Designing a nanobody against a DUF2019 protein

The target is a DUF2019 domain-containing protein from Eubacteriales bacteria, and the sequence used here may be just one domain of it. The site is a largely helical surface where aromatic and aliphatic side chains mix with polar ones.

Target sequence: MDGIQQIIQDFIEASIKQEEATLAGKHKVMNKRYSEIKDLTAKLRELGDNSLEVLIPLLSHENSYVRYNASFAIIPINPEKAKEVIKEISQQKSSIGFTAMMVLRELENGNLKLMHKFDIFG

Starting nanobody (VHH): EVQLVESGGGLVQAGGSLRLSCAASGSISNINFMGWYRQAPGKQRVVVASISTGGSPYYSNSVKGRFTISRDNAKNTVYLQMNSLKPEDTAVYYCWLLKDLKLPYWGQGTQVTVSS

Residues are numbered sequentially along each chain, without an antibody numbering scheme. All structures and binding effects below are computed, and none is measured.

The starting nanobody lays its CDR3 loop across the site, with help from F33 in CDR1 and Y58 in CDR2. Its framework also takes part: Y37 and V47 join Y58 and the CDR3 residue W96 around the target's F98. Each variant makes one substitution in the running best, initially the starting design, and is compared with it.

Variant 1. F33M replaces the CDR1 ring that rests on the target's M102 and E106. The substitution is a predicted loss for binding and is dropped. The variant has no reliable pose, so its contacts are unknown. Methionine is still hydrophobic, but a flexible chain may be a poor stand-in for a flat, rigid ring.

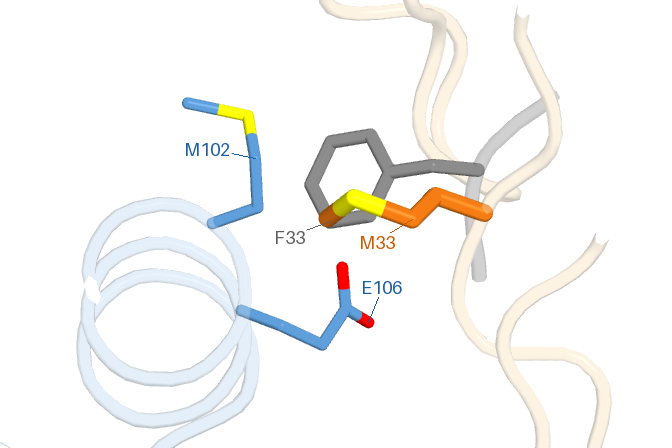
F33M beside target M102 and E106, with the old side chain in gray, the new one in orange and the target's residues in blue. Only one of the repeated predictions is pictured each time, with dashes for its possible hydrogen bonds; the text goes by what most predictions agree on, which may be fewer bonds.

Variant 2. L101G removes the CDR3 side chain that lies against the target's F72, V103, E106, L114 and F118. The predicted effect on binding, judged against the running best, is a reduction, so leucine stays. No dependable pose emerges. Glycine probably leaves this mostly hydrophobic patch uncovered, and may loosen the loop too.

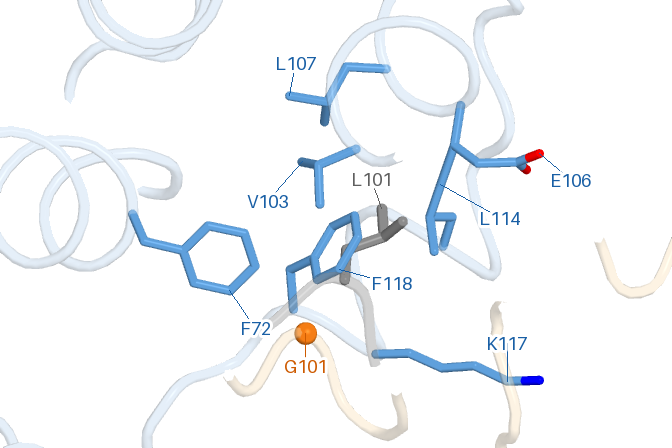
L101G with target residues including F72, V103, L114 and F118.

Variant 3. Y58V swaps the CDR2 tyrosine that touches the target's F98 for a small branched residue. It is worth a look because it doesn't appreciably move predicted binding, and the running best keeps its tyrosine. The variant's placement is uncertain, so we cannot tell whether valine takes over the contact.

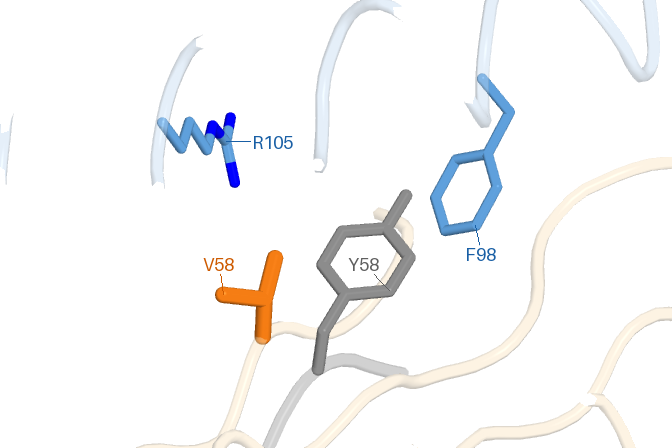
Y58V near target F98 and R105.

Variant 4. S50G trims a CDR2 serine that only grazes the target's F98 and M102. For binding to the target, the prediction is essentially no effect, and the substitution is not kept. The modelled pose is unreliable, though a side chain so lightly engaged plausibly has little to lose.

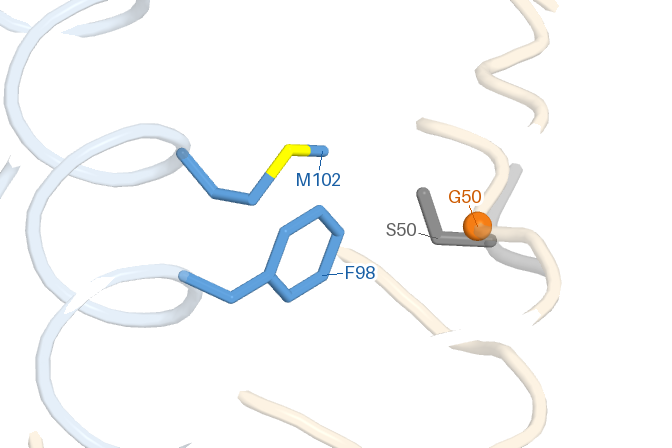
S50G beside target F98 and M102.

Variant 5. K99I puts a hydrophobic residue at a CDR3 position where lysine makes no consistent contact with the target. The computed outcome for engagement of the target is a loss, and lysine stays. Contacts don't explain this, and the variant cannot be placed with confidence. One possibility is that a branched side chain changes the shape the loop prefers.

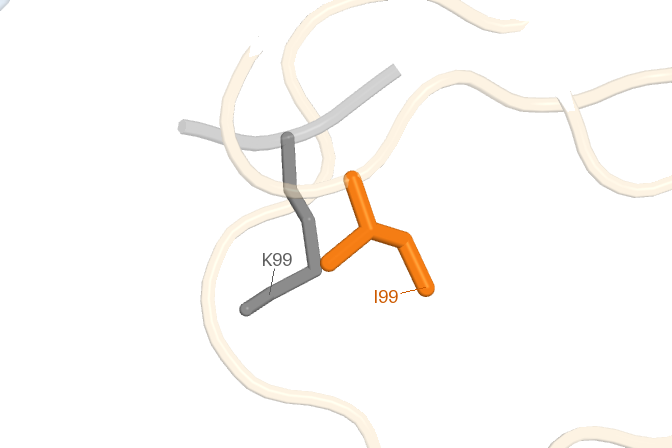
K99I, with no target residue near enough to be drawn.

Variant 6. L101N gives the CDR3 position facing the target's F72, V103, L114 and F118 a polar amide. One would expect this variant to bind more weakly than the running best, which is therefore unchanged. Its pose is unresolved. Asparagine is shaped somewhat like leucine, but burying it here would likely cost it hydrogen bonds to water with little in return.

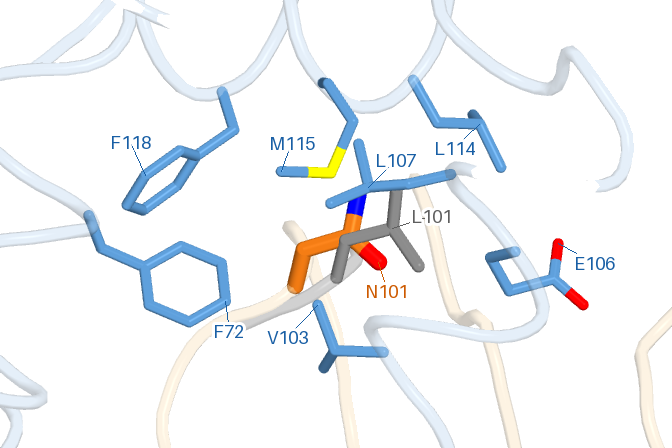
L101N among target residues including F72, V103, E106 and L114.

Variant 7. L101A shortens the same leucine to a methyl group facing that hydrophobic patch. This is a computed loss for binding and is set aside. There is no trustworthy pose, but together with glycine and asparagine, the result suggests that the position needs bulk as well as nonpolar character.

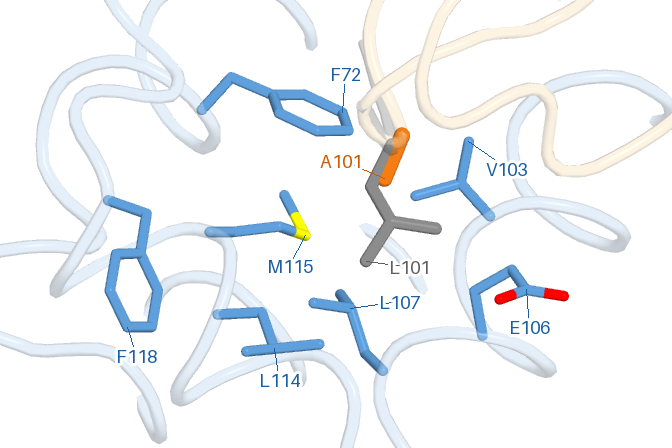
L101A with target residues including F72, V103, L114 and F118.

Variant 8. L103T places a smaller, more polar residue where the CDR3 leucine meets the target's Q18, Y34, Y68 and I96. Its predicted effect on binding is about neutral, and the running best retains leucine. With no settled pose for the variant, the contacts cannot say why the change is tolerated in this design.

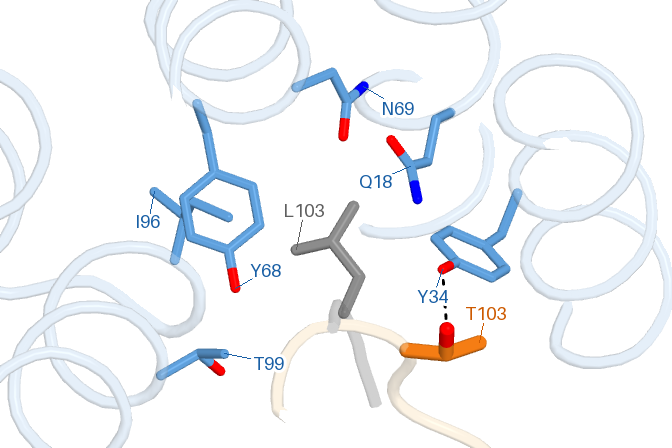
L103T near target residues including Q18, Y34, Y68 and I96.

Variant 9. L98E introduces a charge where a CDR3 leucine sits against the target's T99 and V103. The substitution is notable because it impairs predicted binding, and it is not carried forward. The variant's pose is uncertain. Neither target residue can balance a negative charge, so glutamate would probably be costly to bury there.

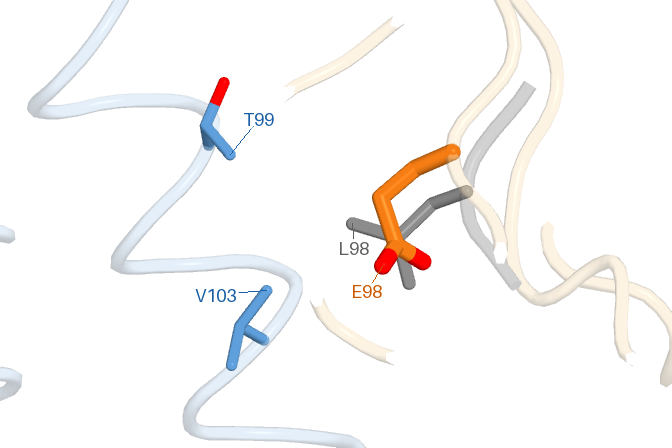
L98E beside target T99 and V103.

Variant 10. F33K replaces the CDR1 ring on the target's M102 and E106 with a long, positively charged side chain. The prediction for binding is unfavorable, so phenylalanine remains. No convincing pose is found. Lysine could in principle pair with E106, but that possibility seems not to compensate for losing the ring's packing.

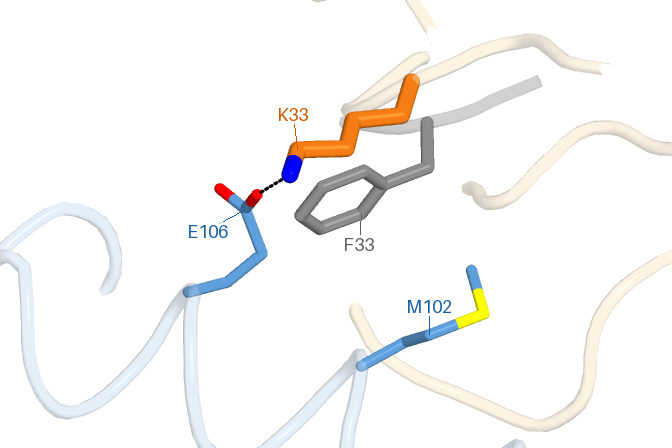
F33K beside target M102 and E106.

Variant 11. P104D exchanges the CDR3 proline that rests on the target's T99 for aspartate. The computed outcome for engagement of the target is a large improvement, and this becomes the running best. D104 hydrogen-bonds to T99 and lies against the target's T22, and the whole pose shifts. The binder's L101 gains a backbone hydrogen bond to target Y68 and a contact with L112, while leaving E106. The binder's K102 now reaches target F72, and its L103 moves off Y68. The gain probably reflects both a polar partner for T99 and a loop that can settle differently without proline's constraint.

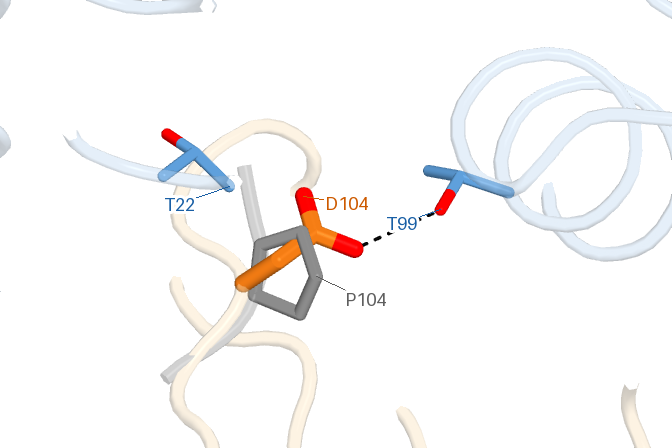
P104D with target T22 and T99, the old binder overlaid on the new pose.

Variant 12. S52R, made in the design carrying D104, puts arginine where a CDR2 serine just brushes the target's E106. One would expect it to bind much more weakly than the running best, and it is discarded. The variant has no reliable pose. A salt bridge to E106 looks attractive on paper, but there may be too little room for so large a side chain.

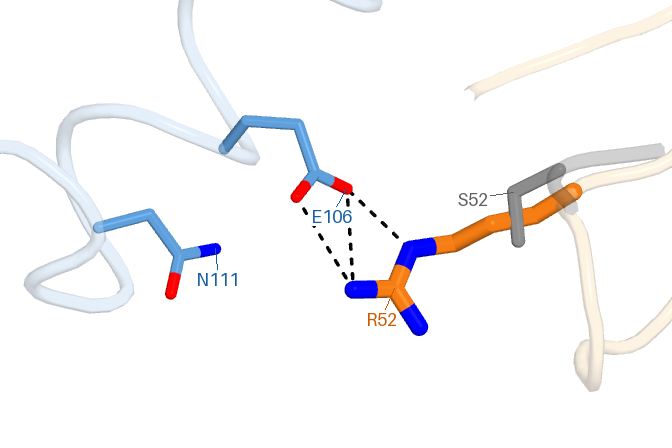
S52R near target E106 and N111.

Variant 13. D104R reverses the charge of the CDR3 aspartate that touches the target's T22 and hydrogen-bonds to T99. It is a large predicted loss for binding, so aspartate stays. No firm pose emerges. Arginine also lacks proline's constraint, which suggests that freeing the backbone is not enough and that aspartate's short, hydrogen-bond-accepting side chain matters.

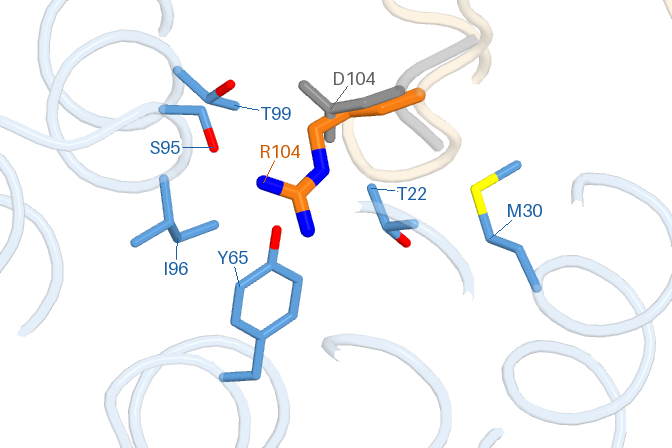
D104R overlaid on the earlier design's pose, with target residues including T22, M30, S95 and T99.

Variant 14. F33Y adds a hydroxyl to the CDR1 ring lying on the target's M102 and E106. The predicted effect on binding, judged against the running best, is a large reduction, and phenylalanine is retained. The variant cannot be placed reliably. Since methionine and lysine also fare worse, the position seems to want a plain nonpolar ring, perhaps with no space or partner for a hydroxyl.

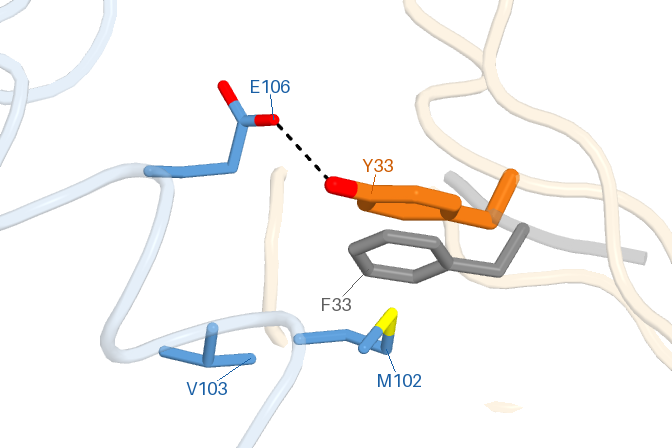
F33Y beside target M102, V103 and E106.

Variant 15. L103V shortens the CDR3 leucine, which in the shifted pose lies against the target's M30 and Y34. It deserves attention because it sharply impairs predicted binding, and it is not kept. Valine holds on to Y34 but no longer reaches M30. The binder's W106 picks up M30, but its Y105 loses target H27 and M30, and D104 loses its hydrogen bond to T99. The similarly sized threonine is neutral before the pose shift, so leucine's reach probably matters specifically in the newer arrangement.

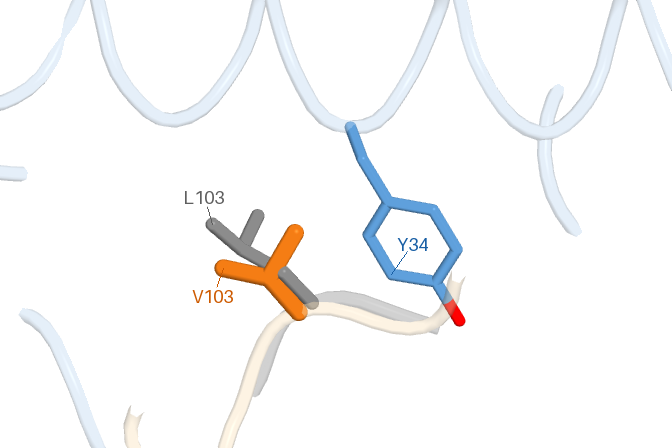
L103V with target Y34, the old binder overlaid on the new pose.

Variant 16. L101F enlarges the CDR3 leucine that now touches the target's F72 and L112 and hydrogen-bonds through its backbone to Y68. The prediction for binding is favorable, and the variant becomes the running best. F101 keeps the backbone bond and the F72 contact, and trades L112 for V103 and F118. Next door, the binder's K102 gains a backbone hydrogen bond to target Q18. The ring likely fills the hydrophobic patch more fully, consistent with the predicted losses for glycine, alanine and asparagine.

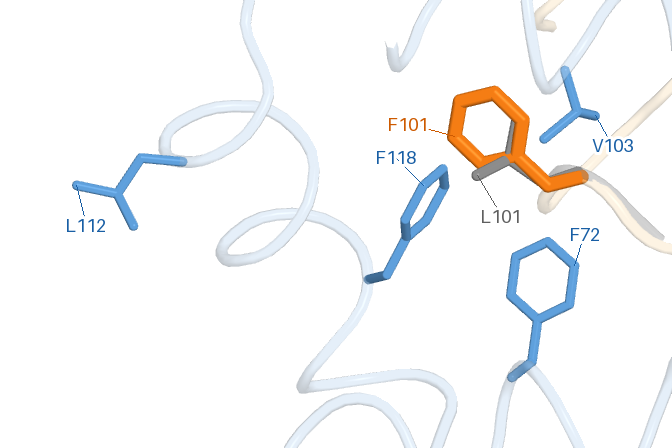
L101F among target F72, V103, L112 and F118.

Variant 17. Y105F, made in the design carrying F101 and D104, removes the hydroxyl from a CDR3 tyrosine that rests on the target's H27 and M30 and hydrogen-bonds to N31. The computed outcome for engagement of the target is a large loss, so tyrosine stays. The ring gives up those partners and settles on target Y34. The backbone hydrogen bonds from binder K102 to target Q18 and from binder W106 to target H27 disappear, as does the contact between binder E1 and target K28. The hydroxyl probably holds the ring in place, and the neighboring backbone with it.

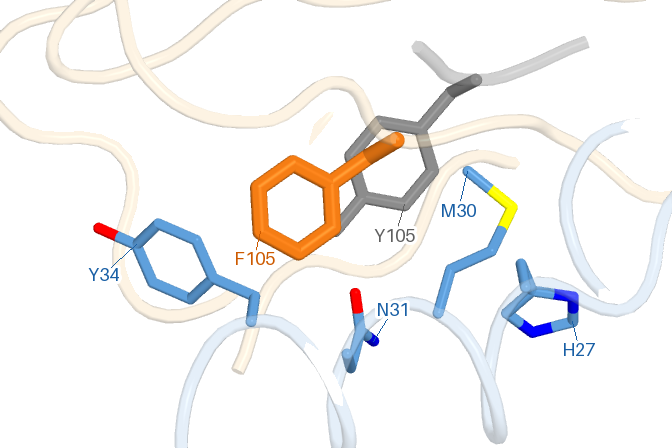
Y105F with target H27, M30, N31 and Y34.

Variant 18. K102Q puts a neutral amide in place of the CDR3 lysine that lies along the target's Y34, Y68 and F72, with its backbone bonded to Q18. One would expect this variant to bind much more tightly than the running best, and it takes that place. Q102 keeps all those contacts and adds hydrogen bonds to target Y34 and N69. In CDR2, the backbone of P57 gains a hydrogen bond to target R105. Glutamine can both donate and accept hydrogen bonds, and probably suits these aromatic surroundings because it does so without burying a charge.

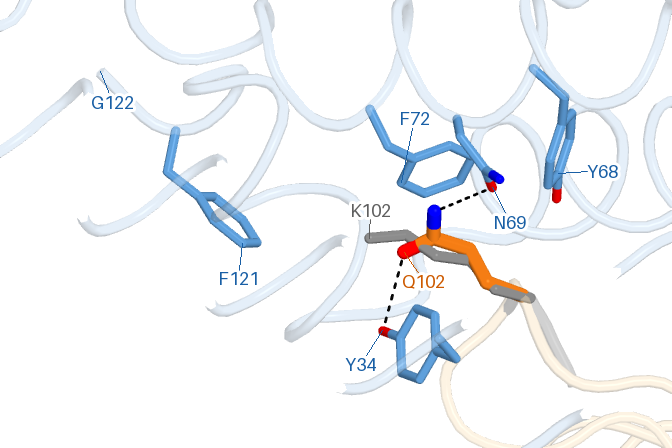
K102Q with target residues including Y34, Y68, N69 and F72.

The best design overall carries P104D, L101F and K102Q, all in CDR3. It is predicted to bind far better than the starting nanobody, and its interface is modelled with confidence.

Final sequence: EVQLVESGGGLVQAGGSLRLSCAASGSISNINFMGWYRQAPGKQRVVVASISTGGSPYYSNSVKGRFTISRDNAKNTVYLQMNSLKPEDTAVYYCWLLKDFQLDYWGQGTQVTVSS

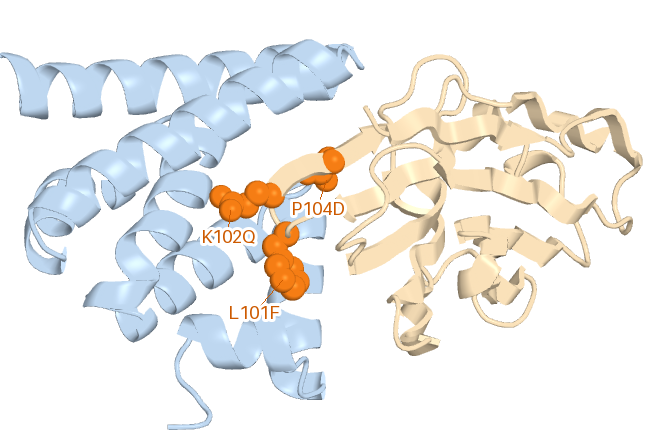
The final complex, with the target in pale blue, the binder in pale orange and the side chains that differ from the start as orange spheres.

So what does this target want from a binder? The predictions favor a CDR3 that combines hydrophobic packing with well-placed hydrogen bonds. Position 101 does best with a large nonpolar ring against the target's F72, V103 and L114. Position 102 favors a neutral amide for target Y34 and N69, and position 104 a short acidic side chain for T99. In this pose, position 103 favors leucine's reach to target M30, and position 105 a tyrosine whose hydroxyl can meet N31.

Beyond that stretch, the predictions favor keeping the binder's F33 on target M102 and E106, and its L98 on T99. The binder's Y37, V47 and W96 pack around target F98, though their importance is untested. Its S50 and Y58 tolerate smaller residues in the starting design, which may not hold after the pose shifts.

The models argue against small or polar residues at binder position 101, a negative charge at 98, arginine at 52 or 104, and isoleucine at 99. They also caution against assuming that a conservative substitution is safe, since adding a hydroxyl at 33, removing one at 105 and shortening 103 to valine each bring a large predicted loss.